# Substitutions in a minibinder against a DjlA-domain protein

The target was a bacterial co-chaperone DjlA N-terminal domain-containing protein.

Target sequence: MPLKSLRAWLGVDTPTHDEFAPLRETLDALDHLEPDRARYLAAFAYLLGRVAHADQHFSAEETSTMETLVQEHGQLSRDQAMVVVQLAKTATLLFGGTANFLVAREFSSLATYDQKLALMRCLFAVSATDETISTTEEGQIHSIAKELRIDHPDLVALRVEHGRLLPGVSRS

Starting binder sequence: SNEAQIVGLAAIFLYILVEMFRERNADDPEDPEDAAILEQMKRQHRELLRLYRRAVREERRRRRQ

Predicted complex (target, then binder):
């Protein structure tokens, strides 16, 4: 279904309805991006959400971290990053993880190996928001690394870079 | 914030996922399992759109009362 047909079906261009503002902003942000880039960044944000939501909720800190990472990685405006993250968070909550494998598979087809490593680096950053990585977050990161076929030495290097370099690790 | 908004955002995401799946498999040999997955995703998308329209109608009804 073309994006124009989706906009018409949702009625987002009907004047005077503020209930459509988030949908309109999301579709506008997607329209301003090249289609492959929009799909790549939506998948990227969804995968961040898997780690952020590992403990069954999204904190304000995690949401802010996701927005910053999507903004920086995607070279987006702040407003664009916020709507992409809102889209990803909503998908995570409504689908309850049933899209996880499909999103990871499609991301893997869109991403270079270096882009997969960049994602992994961002996953560790999200998990380190409160300075500790939970077992459930670690499990999600490991699962994603396997789905993307990240080489074990690269995963270990990224873990050392972020996961064990928190204040509790850097000791005499 | 409201049901229509939540369902609408989920429908947009599922549309994106369907398009990613379709484009990745544009030149692949037809695989019955992938075809079945795609058809299920299309059905879920149509269901979300139906729920969206219901939620919009209910929201408008509440605002009039």
């Amino acid at each position: 279904m073309p994006l124009k047909s989706l906009r018409a079906w949702l009625g987002v261009d009907t004047p005077t309805h503020d209930e459509f503002a988030p949908l309109r902003e999301t579709l506008d942000a997607l329209d301003h991006l090249e289609p492959d880039r929009a799909r790549y960044l939506a998948a990227f944000a969804y995968l961040l959400g898997r780690v952020a939501h590992a403990d069954q909720h999204f904190s304000a800190e995690e949401t802010s971290t996701m927005e910053t990472l999507v903004q920086e990685h995607g070279q987006l405006s702040r407003d664009q990053a916020m709507v992409v993250v809102q889209l990803a968070k909503t998908a995570t909550l409504l689908f309850g993880g049933t899209a996880n494998f499909l999103v990871a598979r499609e991301f893997s087809s869109l991403a270079t190996y270096d882009q997969k490593l960049a994602l992994m680096r961002c996953l560790f950053a999200v998990s380190a928001t409160d300075e500790t990585i939970s077992t459930t977050e670690e499990g999600q990161i490991h699962s994603i690394a396997k789905e993307l076929r990240i080489d074990h030495p690269d995963l270990v290097a990224l873990r050392v870079e972020h996961g064990r370099l928190l204040p509790g690790v850097s000791r005499s | 914030s409201n049901e229509a908004q939540i369902v609408g955002l989920a429908a947009i995401f599922l549309y994106i996922l369907v398009e990613m799946f379709r484009e990745r498999n544009a030149d692949d040999p037809e695989d019955p399992e992938d075809a079945a997955i795609l058809e299920q995703m299309k059905r879920q998308h149509r269901e979300l759109l139906r729920l969206y329209r219901r939620a919009v109608r209910e929201e408008r009804r509440r605002r009039r009362q």

All structures and binding effects described here were computed, and none was measured experimentally.

## G8A, E19L and L49I

Engineered into the starting design, the first incumbent (the best design so far), G8A, E19L and L49I greatly loosened predicted binding. In the binder's first helix, Gly8 and Glu19 had only grazed target Leu23 and Arg39, respectively, while Leu49 in the second helix had rested against target Trp9. The variant could not be placed reliably on the target, and no single substitution could be blamed.

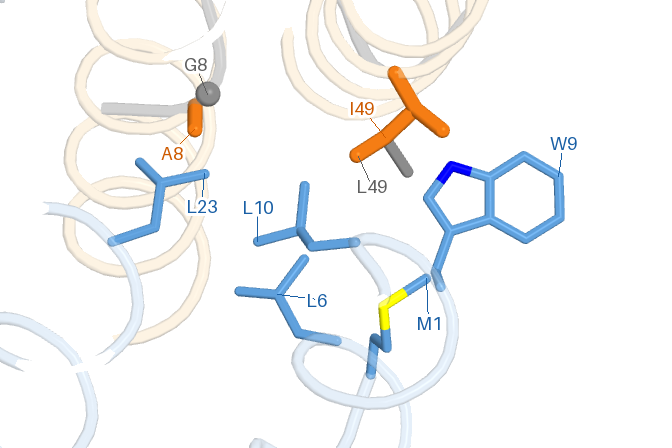
L49I and G8A, overlaid on the earlier design's pose near target Trp9, Leu10 and Leu23, with old side chains gray, new ones orange and target residues blue. Here and below, any dashes link polar atoms that lie close in one sampled model; some don't hold up in repeat predictions, and the text doesn't count them.

## I16E

In the I16E variant, predicted recognition of the target was far poorer. Binder Ile16 had lain against target Leu30, Arg39 and Ala42, and no dependable complex emerged with glutamate. Burying a carboxylate beside leucine and alanine probably cost more than the nearby arginine could repay.

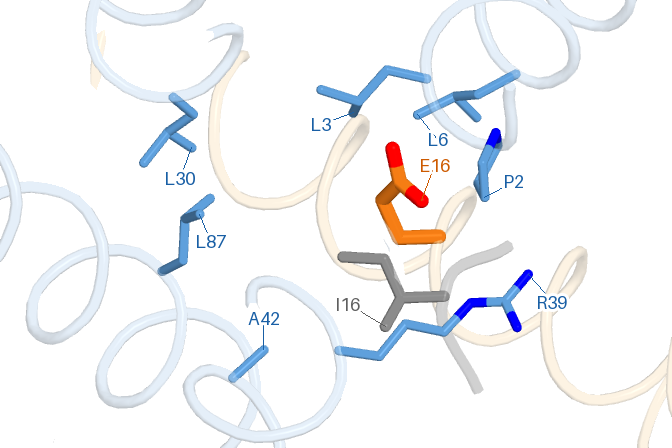
I16E near target Leu30, Arg39 and Ala42.

## L49M

Our model estimated that L49M boosted binding, and this variant became the incumbent. The binder side chain moved from target Trp9 to Leu10, while binder Tyr15 and His45 picked up Trp9, the latter through a hydrogen bond. Some first-helix contacts were lost, but flexible, unbranched methionine may have fitted this hydrophobic patch better.

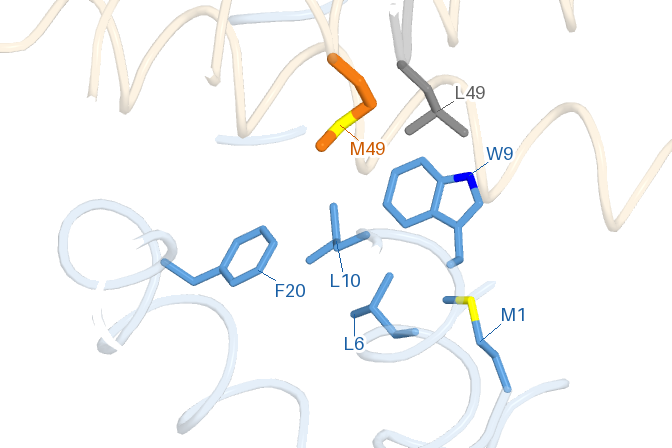
L49M beside target Trp9 and Leu10.

## I12V

The predicted grip of the I12V variant on the target loosened sharply. Binder Ile12 had nestled among target Trp9, Leu23 and Leu87, whereas the valine variant had no reliable binding mode. Valine is only one carbon smaller, which suggested that this hydrophobic site needed to be filled closely.

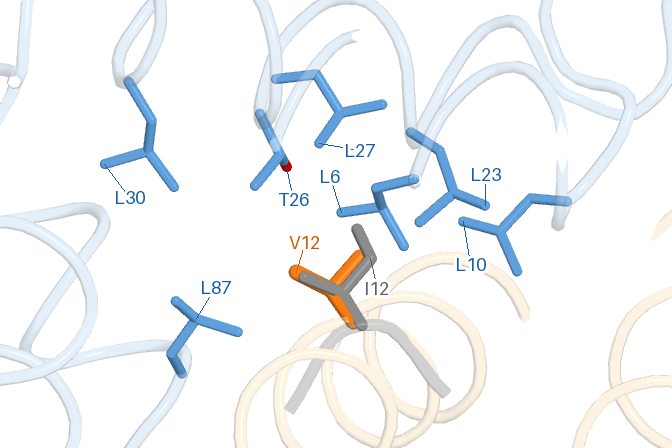
I12V among target Leu10, Leu23, Leu27 and Leu87.

## R24K

With R24K, the modelled association with the target seemed to deteriorate. Binder Arg24 had lain along target Arg105, Glu106 and Ser109 and formed a salt bridge with Glu106. Lysine kept the charge but merely brushed Glu106 and Ser109, so arginine's reach and broad guanidinium group probably mattered.

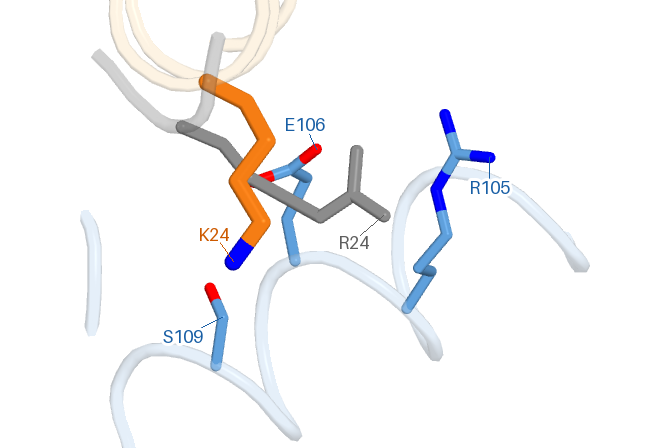
R24K near target Arg105, Glu106 and Ser109.

## L17F

Introduced into the incumbent, L17F roughly preserved predicted binding and was not retained. Binder Leu17 had contacted target Val103, and phenylalanine also reached Arg39, Ala42, Ala43, Leu102 and Glu106. Binder Ile16, Met20 and Arg24 each gave up some packing, however, which may have offset the ring's gains.

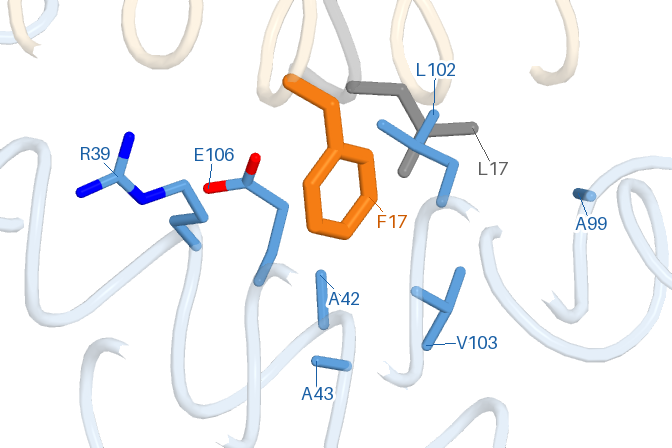
L17F among target Ala42, Ala43, Leu102 and Val103.

## F13L

In the F13L variant, predicted recognition was better, making it the new incumbent. Binder Phe13 had touched target Ala42, Tyr46, Ala91 and Val103; leucine kept Ala42 and otherwise met Leu87 and Leu94. The binder shifted, and its Gln5, Leu9 and Ile12 regained target Pro22, Leu23 and Leu27, respectively. The smaller side chain may have let the first helix settle more favorably.

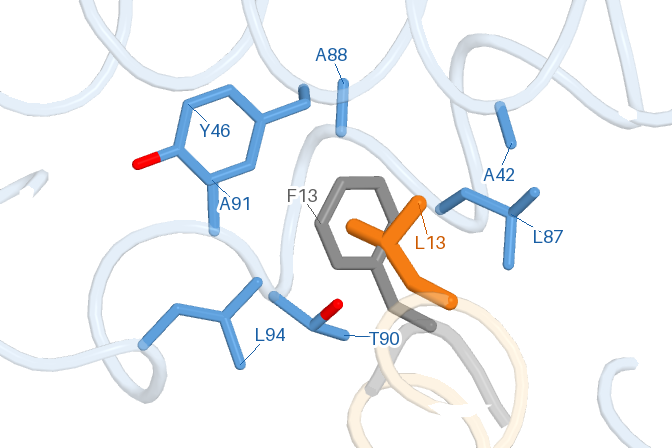
F13L among target Ala42, Tyr46, Leu87 and Leu94.

## Y52M

Our model estimated that Y52M greatly diminished binding. Tyr52, in the binder's second helix, had covered target Leu10 and Leu23, while methionine touched Leu10 and Phe20. A rigid aromatic ring may have spanned the leucines better than a flexible chain, although this modest exchange of contacts did not fully explain so large a loss.

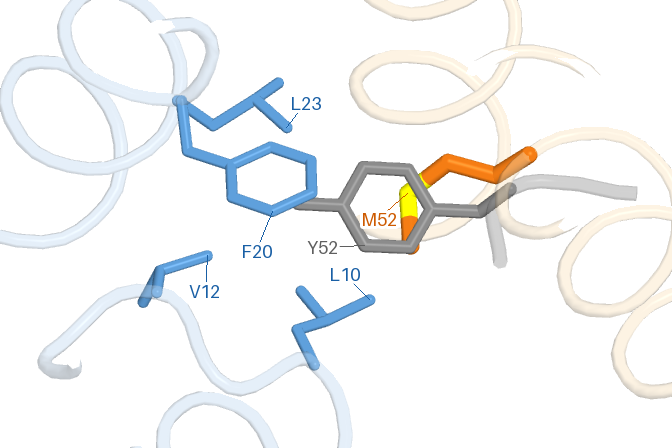
Y52M near target Leu10, Phe20 and Leu23.

## M49R

The predicted grip of the M49R variant neither tightened nor loosened appreciably, and methionine was kept. Binder Met49 had rested against target Trp9 and Leu10, whereas arginine hydrogen-bonded to the Trp9 backbone. That bond, with new contacts from binder Gln5 and Tyr15, perhaps compensated for the lost packing.

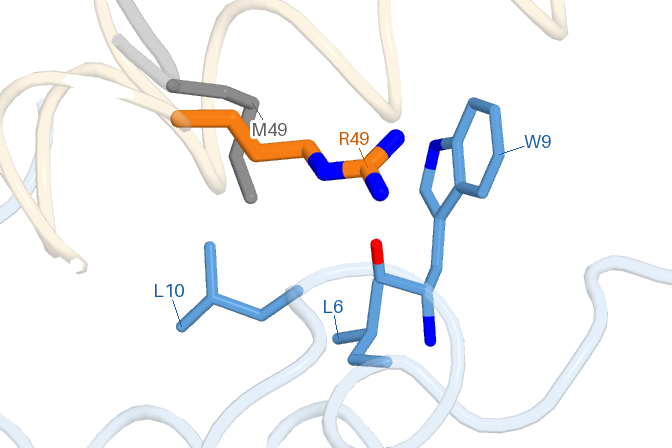
M49R beside target Trp9 and Leu10.

## A11L, L17F and E19Y

With A11L, L17F and E19Y, the modelled association seemed to deteriorate severely. Binder Ala11 had skimmed target Leu6, and leucine found no lasting partner. Phe17 added target Leu94 and Phe95 to the contacts of Leu17, and position 19 exchanged target Pro2 for Met1. The binder shifted, losing contacts through its Gln5, Leu9 and Ile12. Although L17F had been tolerated alone, that result preceded F13L, so none of the substitutions could be cleared.

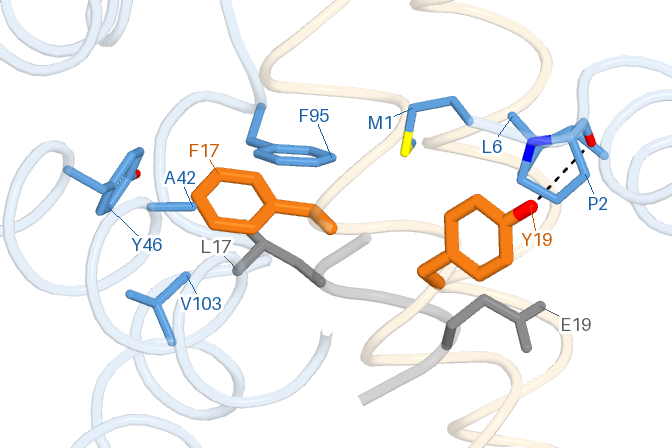
L17F and E19Y near target Met1, Pro2, Tyr46 and Phe95.

## A10V

Built into the incumbent, A10V greatly loosened predicted binding. Binder Ala10 had touched target Leu93, and valine also met Thr90 and Leu94, while binder Leu17 lost target Ala42. The added contacts may have reflected crowding, and β-branched valine is also less favorable in a helix than alanine.

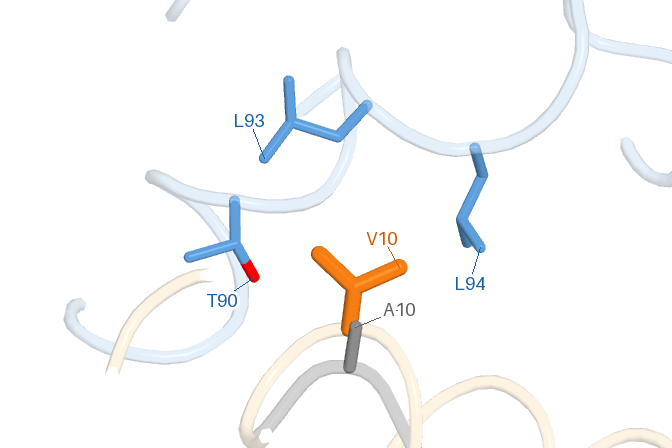
A10V against target Thr90, Leu93 and Leu94.

## M20K

In the M20K variant, predicted recognition was far poorer. Binder Met20 had lain against target Arg39 and Glu106, and lysine left the complex without a trustworthy arrangement. Although Glu106 offered an opposite charge, the site probably favored an uncharged chain that could lie beside Arg39 without repulsion.

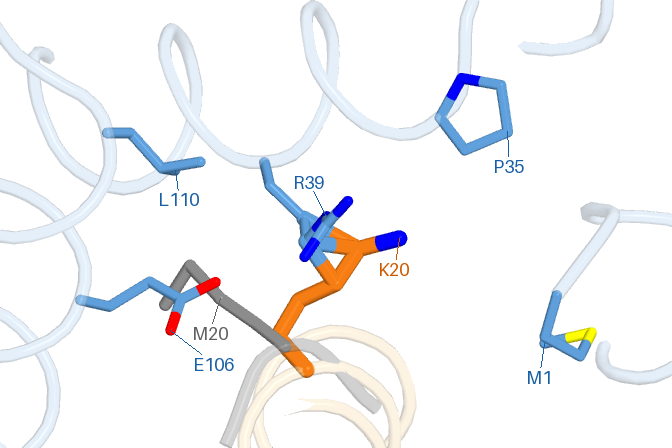
M20K near target Arg39, Glu106 and Leu110.

## G8F and M20W

Our model estimated that G8F with M20W greatly diminished binding. Binder Gly8 had sat just within reach of target Leu23, and Met20 against Arg39 and Glu106. The variant could not be positioned with confidence. Either large ring might have obstructed the first helix, but their effects were not separated.

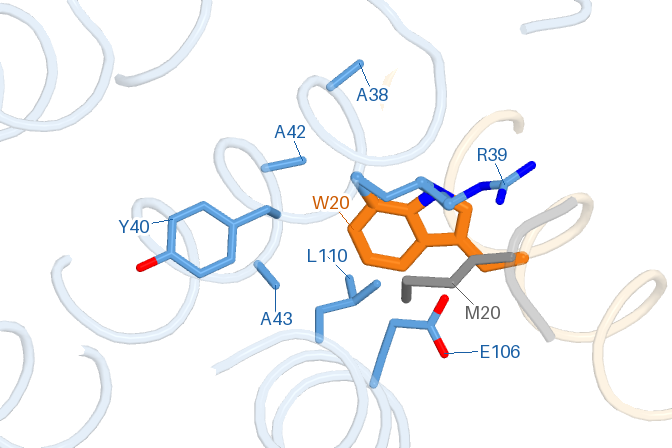
M20W near target Arg39, Ala43 and Glu106.

## L9V and E19D

The predicted grip of the variant carrying L9V and E19D tightened, and both substitutions were carried forward. Binder position 9 moved from target Leu23 and Thr26 to Gln86, Leu87 and Thr90. At position 19, a contact with target Pro2 gave way to a salt bridge between aspartate and target Arg39. Either the repacking or the charge pair could have supplied the gain.

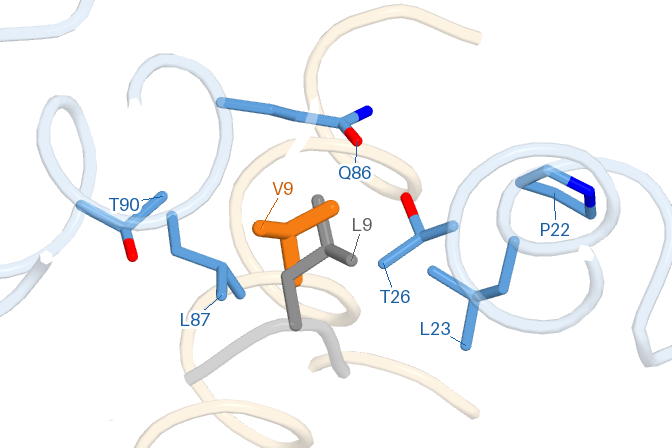
L9V among target Leu23, Thr26, Gln86, Leu87 and Thr90.

## L17A, D19Y and M20A

With L17A, D19Y and M20A, the modelled association seemed to deteriorate drastically, leaving no credible pose. Binder Leu17 had contacted target Ala42, Tyr46 and Val103; Asp19 had paired with Arg39; and Met20 had touched Arg39, Ala43 and Glu106. Removing that hydrophobic bulk and the charge together probably stripped too much from this end of the helix, though the individual costs were unknown.

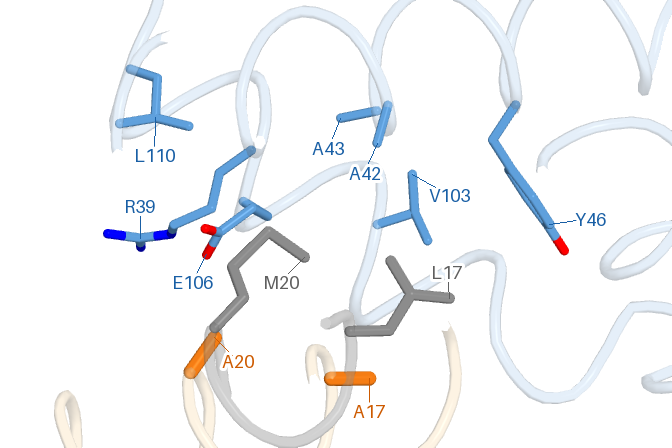
M20A and L17A near target Arg39, Ala42, Tyr46 and Glu106.

## V9H, A11L and D34I

Engineered together, V9H, A11L and D34I tightened predicted binding and produced a new incumbent. Binder His9 kept valine's contacts with target Gln86 and Leu87, gave up Thr90, and added Pro22, Leu23 and Thr26, hydrogen-bonding to the last. Like the alanine before it, binder Leu11 made only glancing contact. Ile34, in the second helix, gave up aspartate's salt bridge with target Arg105. Histidine, which combines a flat ring with polar atoms, was a plausible source of the gain but was not tested alone.

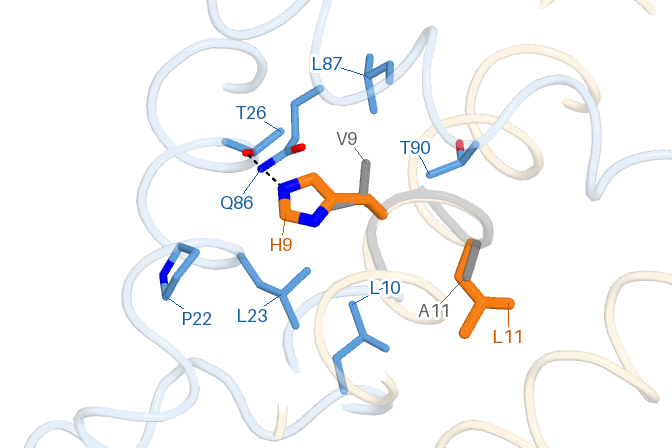
V9H and A11L near target Leu10, Pro22, Thr26 and Leu87.

## Q5I, D19E and Q44R

In the variant with Q5I, D19E and Q44R, predicted recognition was essentially intact, and the incumbent stayed. Binder Ile5 added target Leu23 to glutamine's contact with Pro22, while Glu19 lost the Arg39 salt bridge and touched target Met1. Binder Gln44 had hydrogen-bonded to the backbone of target Leu93 and Phe95; arginine bonded to that of Leu93 and Leu94. Gains and losses may have cancelled, or each may have been small.

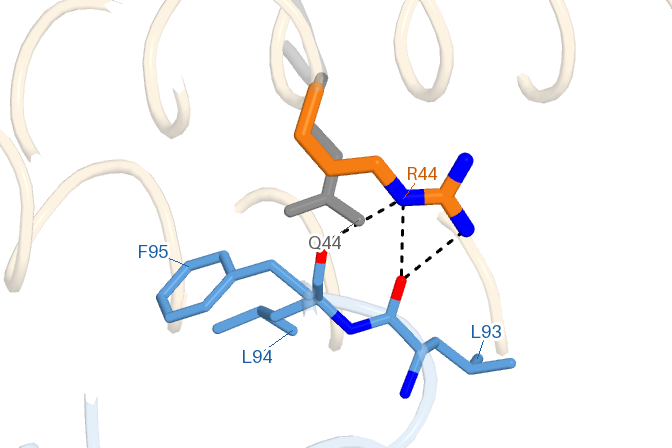
Q44R beside target Leu93, Leu94 and Phe95.

## Q5I and E23D

Our model estimated that Q5I with E23D left binding about unchanged, and neither was retained. Binder Ile5 again reached target Leu23 as well as Pro22, and Asp23 maintained glutamate's salt bridge with target Arg39. Either acid apparently sufficed, and the extra hydrophobic contact brought no evident benefit.

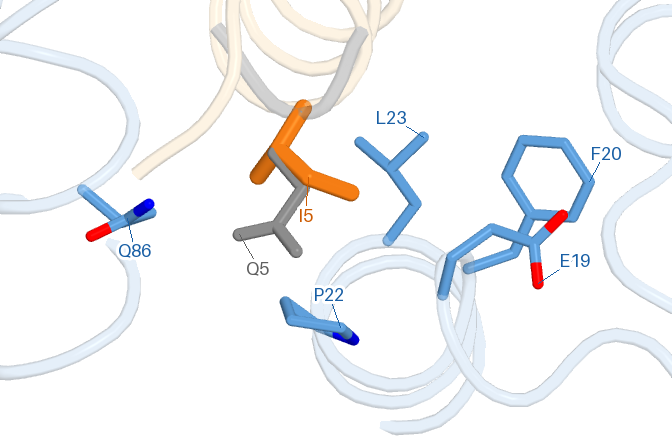
Q5I near target Pro22 and Leu23.

## R24M

The predicted grip of the R24M variant loosened. Methionine touched target Leu102 and Glu106 but could not reproduce binder Arg24's salt bridge with Glu106, and binder Phe21 also lost contact with that residue. Together with R24K, this suggested that neither charge nor a long side chain was sufficient alone.

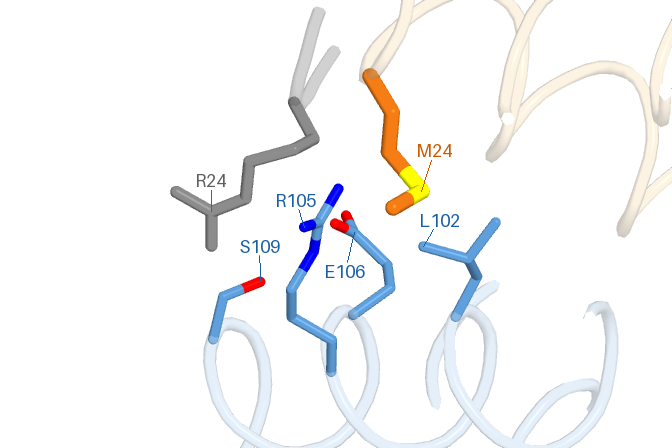
R24M near target Leu102, Arg105 and Glu106.

## The final design

The best design overall was the variant formed by V9H, A11L and D34I. Relative to the start it carried L9H, A11L, F13L, E19D, D34I and L49M, and it was predicted to bind far better, with a confidently modelled interface.

Final binder sequence: SNEAQIVGHALILLYILVDMFRERNADDPEDPEIAAILEQMKRQHRELMRLYRRAVREERRRRRQ

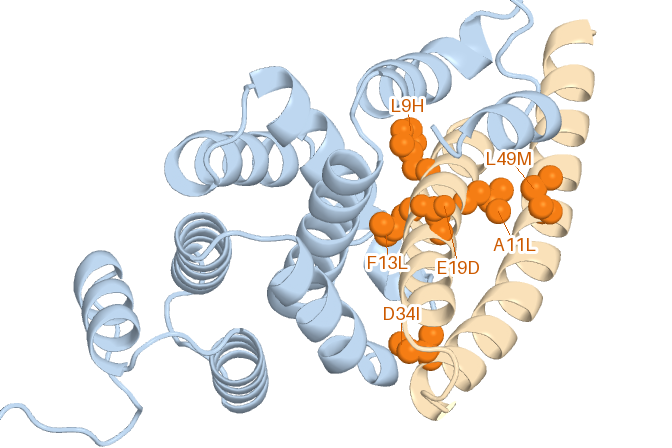
The final complex, with the target pale blue, the binder pale orange and side chains that differ from the start shown as orange spheres.

## What the predictions favored

The predictions favored a closely fitted hydrophobic face on the binder's first helix: Ile12 against target Leu27 and Leu87, Leu13 against Ala42, Leu87 and Leu94, and Ile16 against Leu30 and Ala42. Size mattered in both directions, since isoleucine outperformed valine at position 12, whereas leucine outperformed phenylalanine at 13 and alanine outperformed valine at 10. Binder Leu17 and uncharged Met20 extended this face, and His9 combined packing with a hydrogen bond to target Thr26. On the second helix, aromatic Tyr52 was preferred over target Leu10 and Leu23, and position 49 accepted methionine or arginine beside target Trp9.

Among charged positions, binder Arg24 opposite target Glu106 had the clearest support. Acids at binder positions 19 and 23 complemented target Arg39, although the salt bridge from 19 was lost in one variant without a net penalty.

The predictions argued against introducing charge at binder positions 16 or 20, shrinking Ile12, enlarging Ala10, or replacing Arg24 or Tyr52. Larger residues at position 8 appeared only in poorly performing combinations, so glycine remained the cautious choice. Additional contacts alone did not reliably improve predicted binding.